# Editing a nanobody against a Lysinibacillus DUF3658 protein

The surface this nanobody covers, on a DUF3658 domain-containing protein from Lysinibacillus, centres on a helix that displays leucines, an alanine and a glutamate. It extends through the following loop and takes in an arginine from an earlier helix and part of a loop nearer the C-terminus. Every structure and binding outcome here is computed, and none is measured.

Target sequence: MPENFYDSFIVKRLKEMHQEQGHVDFIQTGTFLLELLASMEKQPNIFYLEYRIRYLVYNGTLVLKGIPKSMRHYYVKLRQKTSLV

Starting nanobody: QVQLVESGGGLVQAGGSLRLSCAASGFLSNRIVWRWYRQAPGKEREWVAAIVVISGSTYYADSVKGRFTISRDNAKNTVYLQMNSLKPEDTAVYYCNVESVPDLRTAYNYWGQGTQVTVSA

Structure prediction before any mutation:
């Protein structure tokens, strides 16, 4: 079964933003959502994108910092693999 | 309330250049995405380019990468689309769009009336 289309796009865009910054650091979720909306040819509802971001935190793909009351109150980054073994 | 006015469209020969402008009135939020779309006769509206105001990040459809540049003048609340190396298939009505999410809870979408670009062979 194919993975969720938006999950792949979210991960790809976040990787690009980390590379542009020169290191992996937390990005405000609201700012990141605007980048996602701007970079997609066919945009979903912004709240659906946030729902997928929260799922990716839940499944361990992303790391969350802050209090997720609204999209401006927490930050995300890609989980690093450097802690293996 | 936000109003968008496009300008700069016209007739140009293939290989030529044209610069479109979109000026906004009525809002000053930094949580906005400006986009250009285009629609040729008998075709679906097609996304062309976007700019995120807060970060300055730009994004382009594959069909225009390397030829078109979106930019913004912070002082004038105006967005531009520089179109170089124009081809007849770029012929379309070009629309400016703003998506505003001022408090990150509600999204508002605003559209201009469009400006005609015609590229002759």
């Amino acid at each position: 079964m194919p993975e969720n289309f938006y999950d792949s796009f979210i991960v790809k865009r976040l990787k690009e933003m980390h590379q542009e910054q020169g290191h992996v650091d937390f990005i405000q979720t609201g700012t990141f959502l605007l980048e996602l909306l701007a970079s997609m040819e066919k945009q979903p509802n912004i709240f659906y994108l946030e729902y997928r971001i929260r799922y990716l935190v839940y499944n361990g793909t992303l790391v969350l910092k802050g209090i997720p009351k609204s999209m401006r109150h927490y930050y995300v980054k890609l989980r690093q693999k450097t802690s293996l073994v | 309330q936000v109003q968008l006015v496009e300008s700069g469209g016209g007739l140009v020969q293939a290989g030529g250049s044209l610069r479109l402008s979109c000026a906004a009135s009525g809002f000053l939020s930094n949580r906005i995405v400006w986009r250009w779309y285009r629609q040729a006769p008998g075709k679906e509206r097609e996304w062309v380019a976007a700019i995120v105001v807060i970060s300055g990040s730009t994004y382009y459809a594959d069909s225009v990468k390397g030829r078109f540049t979106i930019s913004r003048d912070n002082a004038k609340n105006t967005v531009y689309l520089q179109m170089n190396s124009l081809k007849p298939e770029d012929t379309a009505v070009y629309y400016c769009n703003v998506e505003s999410v001022p408090d990150l809870r509600t999204a508002y979408n605003y559209w201009g009336q469009g400006t005609q670009v015609t590229v002759s062979a």

Residues are numbered sequentially along each chain, without an antibody numbering scheme. In the starting model, the binder's CDR1 lies against target Leu34, Leu37 and Ala38, its CDR2 gathers around target Glu35, and its CDR3 reaches target Ile46, Met71 and Arg72. Each mutant is built on the best design so far, called the parent sequence, and compared with it.

## Mutant 1

Taken alone, the mutant with proline in place of Tyr59 is predicted to bind far less tightly than the parent sequence. In the parent, this CDR2 tyrosine hydrogen-bonds to target Arg13 and Glu35 and rests against Arg13, Ala38 and Ser39. Proline lacks both the aromatic ring and the hydroxyl, and it also constrains the backbone. The mutant has no reliable docked structure, so these possible causes cannot be separated. The edit is dropped.

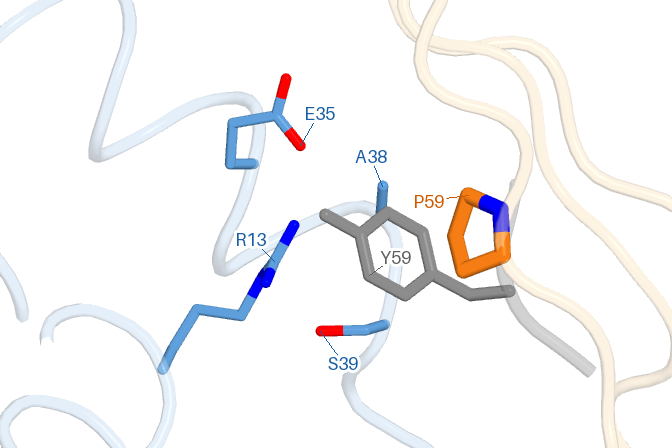
Proline in place of Tyr59, with the old side chain gray, the new one orange, and target Arg13, Glu35, Ala38 and Ser39 blue. Throughout, dashed lines are the polar contacts of just the one model drawn; the description keeps to bonds found in a majority of the models.

## Mutant 2

The mutant with threonine in place of Tyr59 is modelled as a much weaker binder than the parent sequence. Again, no dependable binding position emerges. Threonine suits a beta strand and keeps a hydroxyl, but it is probably too short to span target Arg13 and Glu35 as tyrosine does. The parent stands.

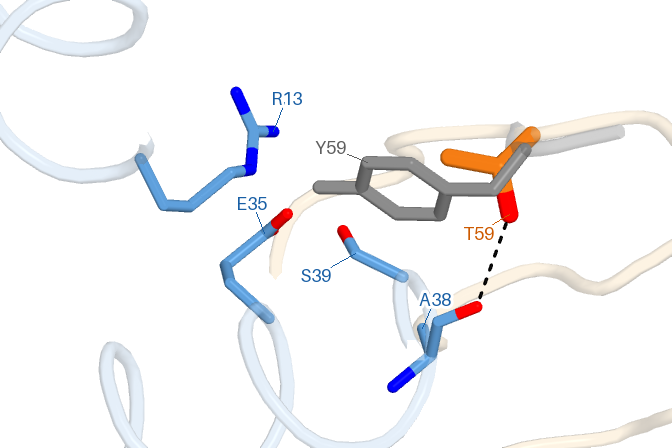
Threonine in place of Tyr59, beside target Arg13, Glu35, Ala38 and Ser39.

## Mutant 3

For glutamate in place of Val52, lysine in place of Ser55 and tyrosine in place of Arg105, the prediction in brief is much worse. In the parent, binder Val52 sits against target Leu34 and Glu35, binder Ser55 hydrogen-bonds to that glutamate, and binder Arg105 grazes target Phe47. The mutant cannot be placed with confidence. A new negative charge beside target Glu35 is a plausible cause, but no edit is isolated, and none is kept.

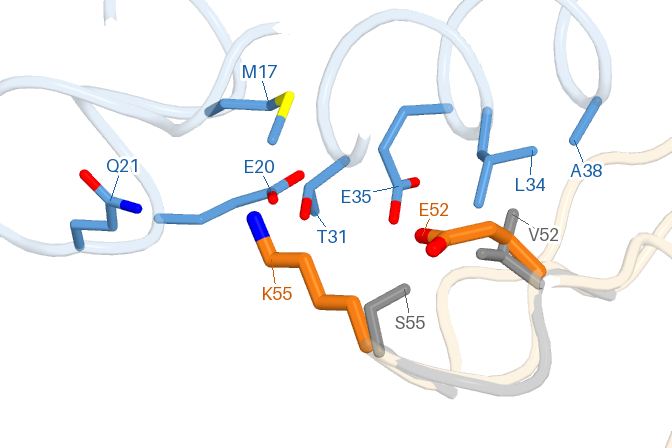
Glutamate in place of Val52 and lysine in place of Ser55, overlaid on the parent's pose near target Leu34, Glu35 and Ala38.

## Mutant 4

With leucine in place of Val33 and tyrosine in place of Leu104, predicted affinity stays about level with the parent sequence. In CDR1, Val33 touches target Leu34 and Ala38, whereas the longer leucine touches Leu37 and Ala38. In CDR3, Tyr104 meets target Gly30, Met71 and Arg72, just as leucine does. Binder Arg31 loses contact with target Leu34. The edits could each be neutral or could cancel out, and the parent is unchanged.

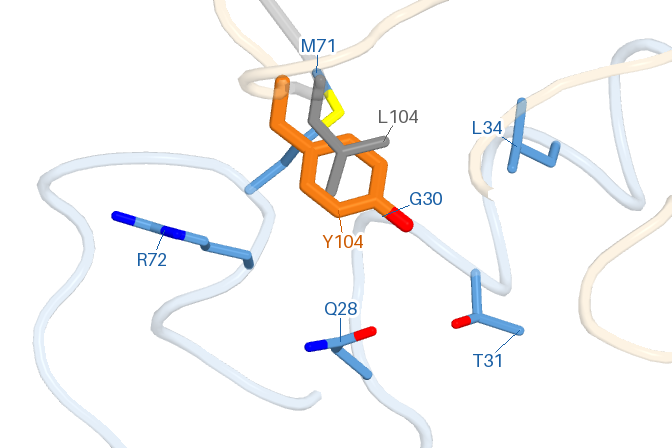
Tyrosine in place of Leu104, among target Gly30, Leu34, Met71 and Arg72.

## Mutant 5

Leucine in place of Tyr59, isoleucine in place of Asp103 and isoleucine in place of Leu104 are expected to make the nanobody bind far worse. No trustworthy complex results. The parent's Asp103 only brushes target Arg72, while its Leu104 lies against target Gly30, Met71 and Arg72. Leucine at binder position 59 cannot supply tyrosine's hydrogen bonds, and mutants 1 and 2 suggest that losing the tyrosine could be enough to explain the drop. The edits are discarded.

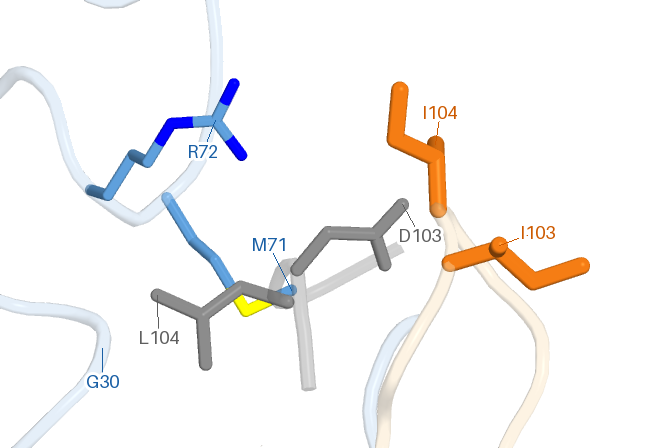
Isoleucine in place of both Asp103 and Leu104, overlaid on the parent's pose near target Gly30, Met71 and Arg72.

## Mutant 6

Note on isoleucine in place of Ser57, asparagine in place of Tyr59 and threonine in place of Arg105: computed binding goes down sharply. Binder Ser57 and Tyr59 both hydrogen-bond to target Glu35 in the parent, while binder Arg105 hardly reaches target Phe47. The mutant's position on the target is uncertain, but stripping hydroxyls from around the glutamate is a likely cost. Nothing is carried forward.

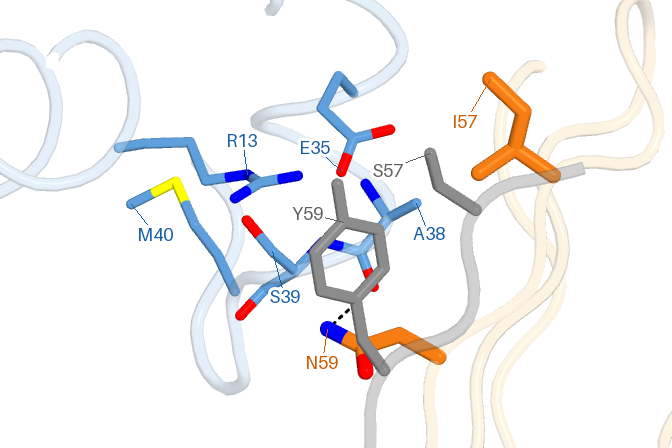
Asparagine in place of Tyr59 and isoleucine in place of Ser57, near target Arg13, Glu35, Ala38 and Ser39.

## Mutant 7

The mutant with asparagine in place of both Arg31 and Asp103 may well bind as tightly as the parent sequence, according to the prediction. Binder Asn31 keeps arginine's contact with target Leu34, and binder Asn103 gives up aspartate's faint contact with target Arg72. Neither binder charge seems essential in this setting. The parent is retained.

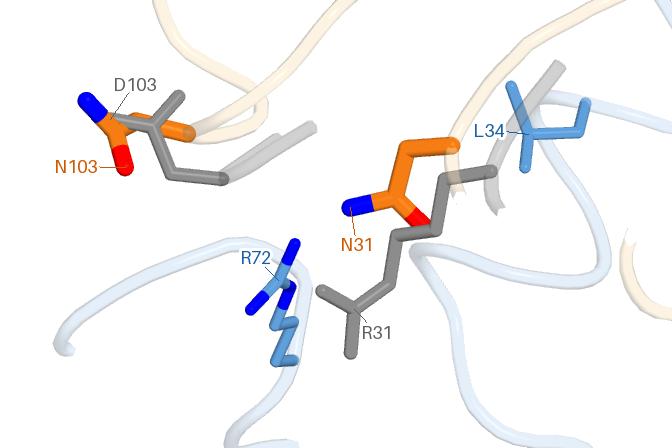
Asparagine in place of both Arg31 and Asp103, with target Leu34 and Arg72.

## Mutant 8

The mutant with tyrosine in place of Leu104 is predicted to be a stronger binder than the parent sequence. The ring meets the same target residues as leucine, Gly30, Met71 and Arg72, and its broad face may cover them more fully. Elsewhere, binder Glu99 comes against target Leu37, and binder Arg31 leaves target Leu34. The comparison with mutant 4 suggests that leucine at binder position 33 offsets this benefit. Tyr104 enters the parent sequence.

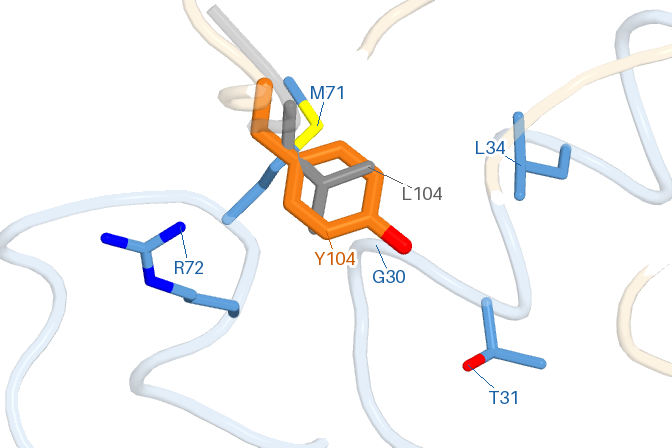
Tyrosine in place of Leu104, with target Gly30, Thr31, Leu34, Met71 and Arg72.

## Mutant 9

For serine in place of Ile32, lysine in place of Arg35 and tyrosine in place of Glu99, the prediction in a word is better. Where binder Glu99 touches only target Leu37, tyrosine lies against Leu37, Gln43 and Ile46 and hydrogen-bonds to the Ile46 backbone. An aromatic ring with a polar tip plausibly suits this largely nonpolar patch better than a carboxylate does.

Binder Lys35 keeps arginine's hydrogen bond to the target Leu37 backbone, adds another to the Met40 backbone, and trades contact with Gln43 for Ala38. Binder Ser32 grazes target Leu34, where isoleucine has no steady contact, and binder Tyr37 gains a hydrogen bond to the target Glu41 backbone. No single edit can take the credit, and all three join the parent sequence.

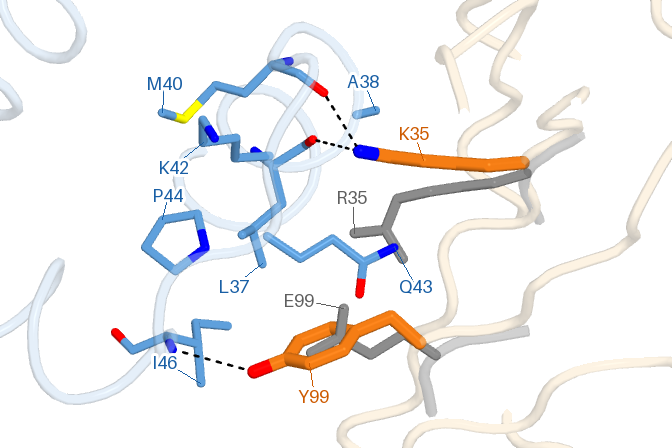
Lysine in place of Arg35 and tyrosine in place of Glu99, near target Leu37, Ala38, Met40, Gln43 and Ile46.

## Mutant 10

With threonine in place of Tyr59 and histidine in place of Tyr104, modelled affinity sinks far below that of the parent sequence. Binder Thr59 hydrogen-bonds to the target Ala38 backbone but loses the links to Arg13 and Glu35. Binder His104 touches target Ser70 instead of Gly30, Met71 and Arg72. A new contact between binder Arg31 and target Arg72 apparently cannot make up for these losses. Both tyrosines stay.

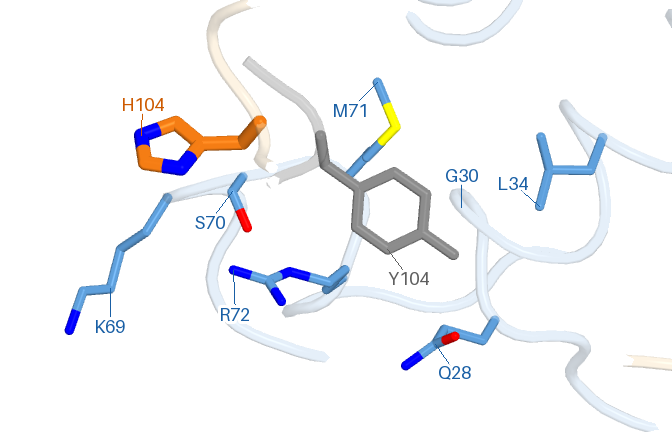
Histidine in place of Tyr104, near target Gly30, Ser70, Met71 and Arg72.

## Mutant 11

Serine in place of Lys35 is computed to leave the nanobody binding much as the parent sequence does. Serine makes no lasting target contact, so the hydrogen bonds to the target Leu37 and Met40 backbone disappear, as does the bond from binder Tyr37 to target Glu41. Meanwhile, binder Val33 gains contact with target Leu37, and binder Asn109 hydrogen-bonds to target Gln43. Either these compensate or lysine contributes less than its contacts suggest. The parent keeps Lys35.

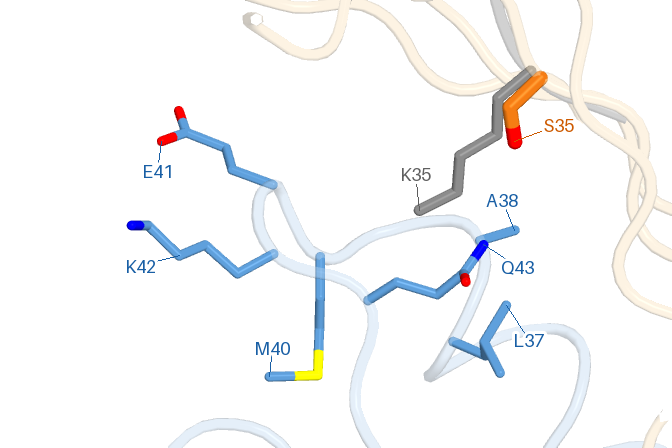
Serine in place of Lys35, beside target Leu37, Ala38, Met40, Glu41 and Gln43.

## Mutant 12

Note on glycine in place of Tyr59: predicted binding goes down. Without a side chain, the residue only skims target Ala38 and makes no hydrogen bonds to Arg13 or Glu35. Binder Lys35 also loses contact with target Ala38. The drop is milder than in mutants 1 and 2, but the parent is now different, so glycine is not necessarily a better substitute. The edit is set aside.

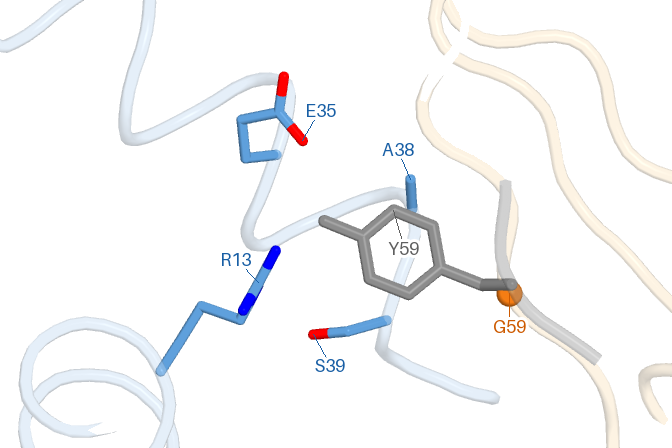
Glycine in place of Tyr59, with target Arg13, Glu35, Ala38 and Ser39.

## Mutant 13

Taken together, leucine in place of Tyr99 and glutamine in place of Tyr104 give a mutant expected to bind less tightly than the parent sequence. Binder Leu99 still touches target Leu37 but loses Gln43 and Ile46, including the backbone hydrogen bond. Binder Gln104 keeps target Met71 and hydrogen-bonds to the Arg72 backbone, yet no longer lies against Gly30 or Arg72. Lost aromatic coverage is a reasonable explanation, though each edit's share is unknown. Neither is kept.

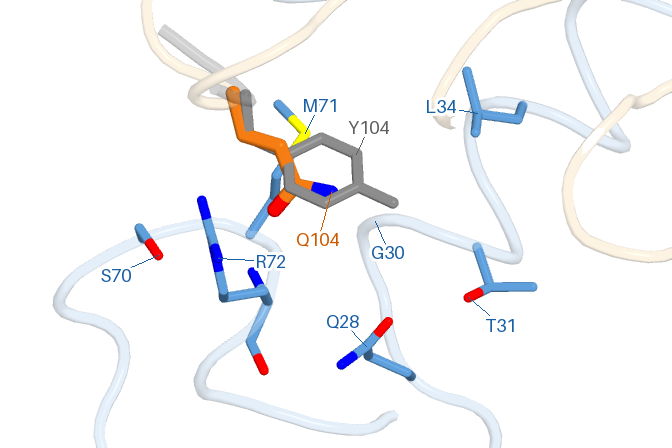
Glutamine in place of Tyr104, near target Gly30, Leu34, Met71 and Arg72.

## Mutant 14

The mutant with isoleucine in place of Val52 is modelled as a weaker binder than the parent sequence. Isoleucine keeps valine's contacts with target Leu34 and Glu35 and adds Ala38, so the contacts do not explain the loss. One possibility is that the extra carbon crowds a spot where CDR2 already sits close to the helix. The parent keeps Val52.

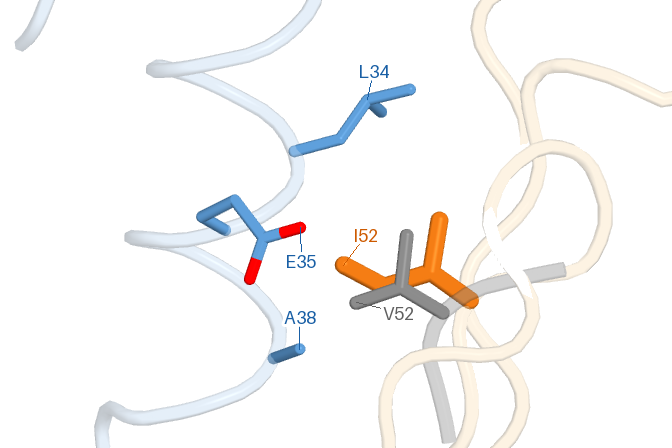
Isoleucine in place of Val52, with target Leu34, Glu35 and Ala38.

## Mutant 15

Aspartate in place of Ala50, asparagine in place of Asp103 and aspartate in place of Arg105 are predicted to make the nanobody bind far worse. Binder Asp50 touches target Ala38 as alanine does, while binder Lys35 loses that contact. Binder Asn103 loses a faint contact with target Arg72, and binder position 105 still only grazes target Phe47. Pressing a carboxylate against a nonpolar methyl group, where it would shed water, seems the likeliest penalty, although that edit is not tested alone. All three are dropped.

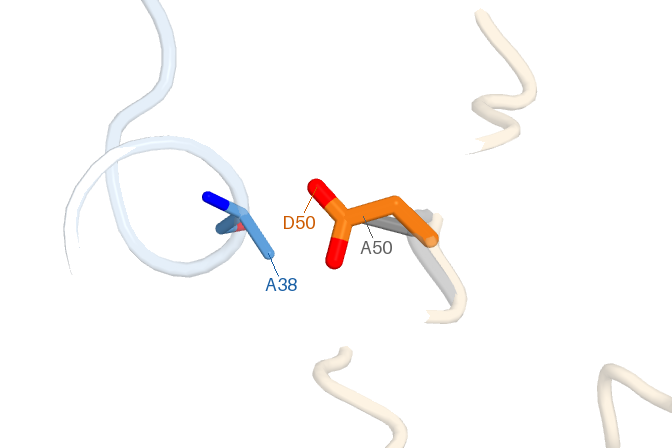
Aspartate in place of Ala50, next to target Ala38.

## Mutant 16

With valine in place of both Arg31 and Thr106, computed affinity rises above that of the parent sequence. Binder Val31 settles against target Leu34, which arginine only brushes in the parent. Binder position 106 stays in marginal contact with target Phe47. Elsewhere, binder Asp103 forms a salt bridge with target Arg72, and binder Tyr104 also reaches target Leu34. A closer nonpolar cluster around that leucine may explain the gain, but the two edits cannot be separated. Both are carried forward.

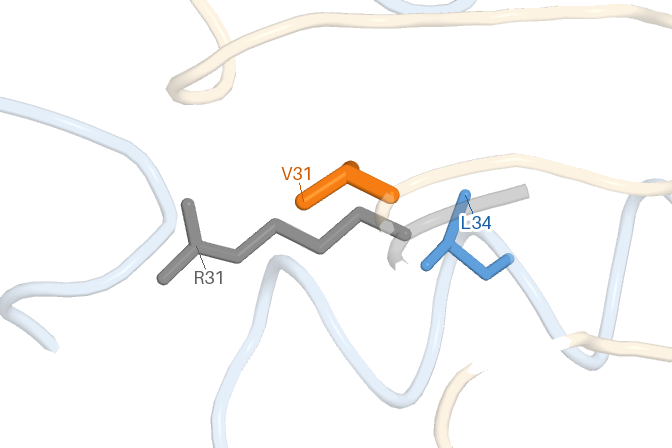
Valine in place of Arg31, next to target Leu34.

## Mutant 17

Tryptophan in place of Val33 and asparagine in place of Tyr59 are expected to make the nanobody bind much worse. No reliable arrangement of the complex emerges. Tryptophan may be too bulky for the space valine fills against target Leu34 and Ala38, but losing the tyrosine's hold on target Arg13 and Glu35 could account for the result by itself. Neither edit is adopted.

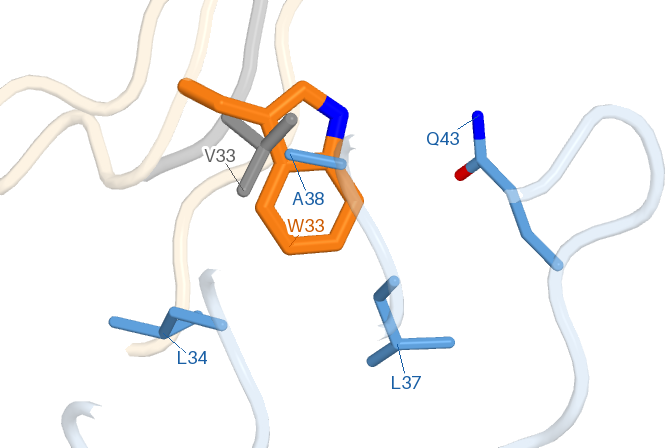
Tryptophan in place of Val33, near target Leu34, Leu37, Ala38 and Gln43.

## The final design and what the target wants

The best design is mutant 16, which is predicted to bind far better than the starting nanobody and has a confidently modelled interface. It carries Tyr104 from mutant 8, Ser32, Lys35 and Tyr99 from mutant 9, and its own Val31 and Val106.

Final nanobody: QVQLVESGGGLVQAGGSLRLSCAASGFLSNVSVWKWYRQAPGKEREWVAAIVVISGSTYYADSVKGRFTISRDNAKNTVYLQMNSLKPEDTAVYYCNVYSVPDYRVAYNYWGQGTQVTVSA

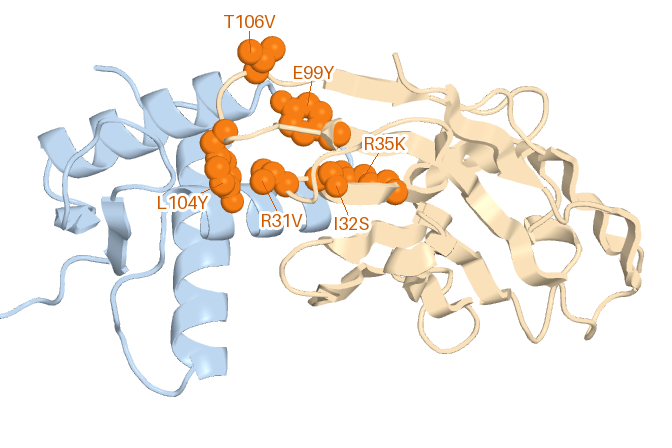
The whole final complex, with the target pale blue, the binder pale orange and the side chains that differ from the start as orange spheres.

The predictions favor tyrosine at binder positions 59, 99 and 104. The evidence is firmest for Tyr59, which links target Arg13 and Glu35 while binder Ser55 and Ser57 offer further hydroxyls to the glutamate. Every mutant lacking it fares worse. Binder Tyr104 improves on leucine as a single edit and, in the final model, covers target Gly30, Leu34, Met71 and Arg72. Binder Tyr99 spans target Leu37 and Ile46, though its support comes only from combined edits.

Against target Leu34 and Ala38, the predictions favor compact nonpolar side chains, as in binder Val31, Val33, Ala50 and Val52. Binder position 35 accepts lysine or serine, and binder Asp103 can pair with target Arg72, although the value of that salt bridge is untested. The models argue against replacing binder Tyr59 or enlarging binder Val52. More tentatively, they disfavor extra bulk at binder position 33 and negative charge at binder positions 50 and 52, where the nanobody lies close against the target helix.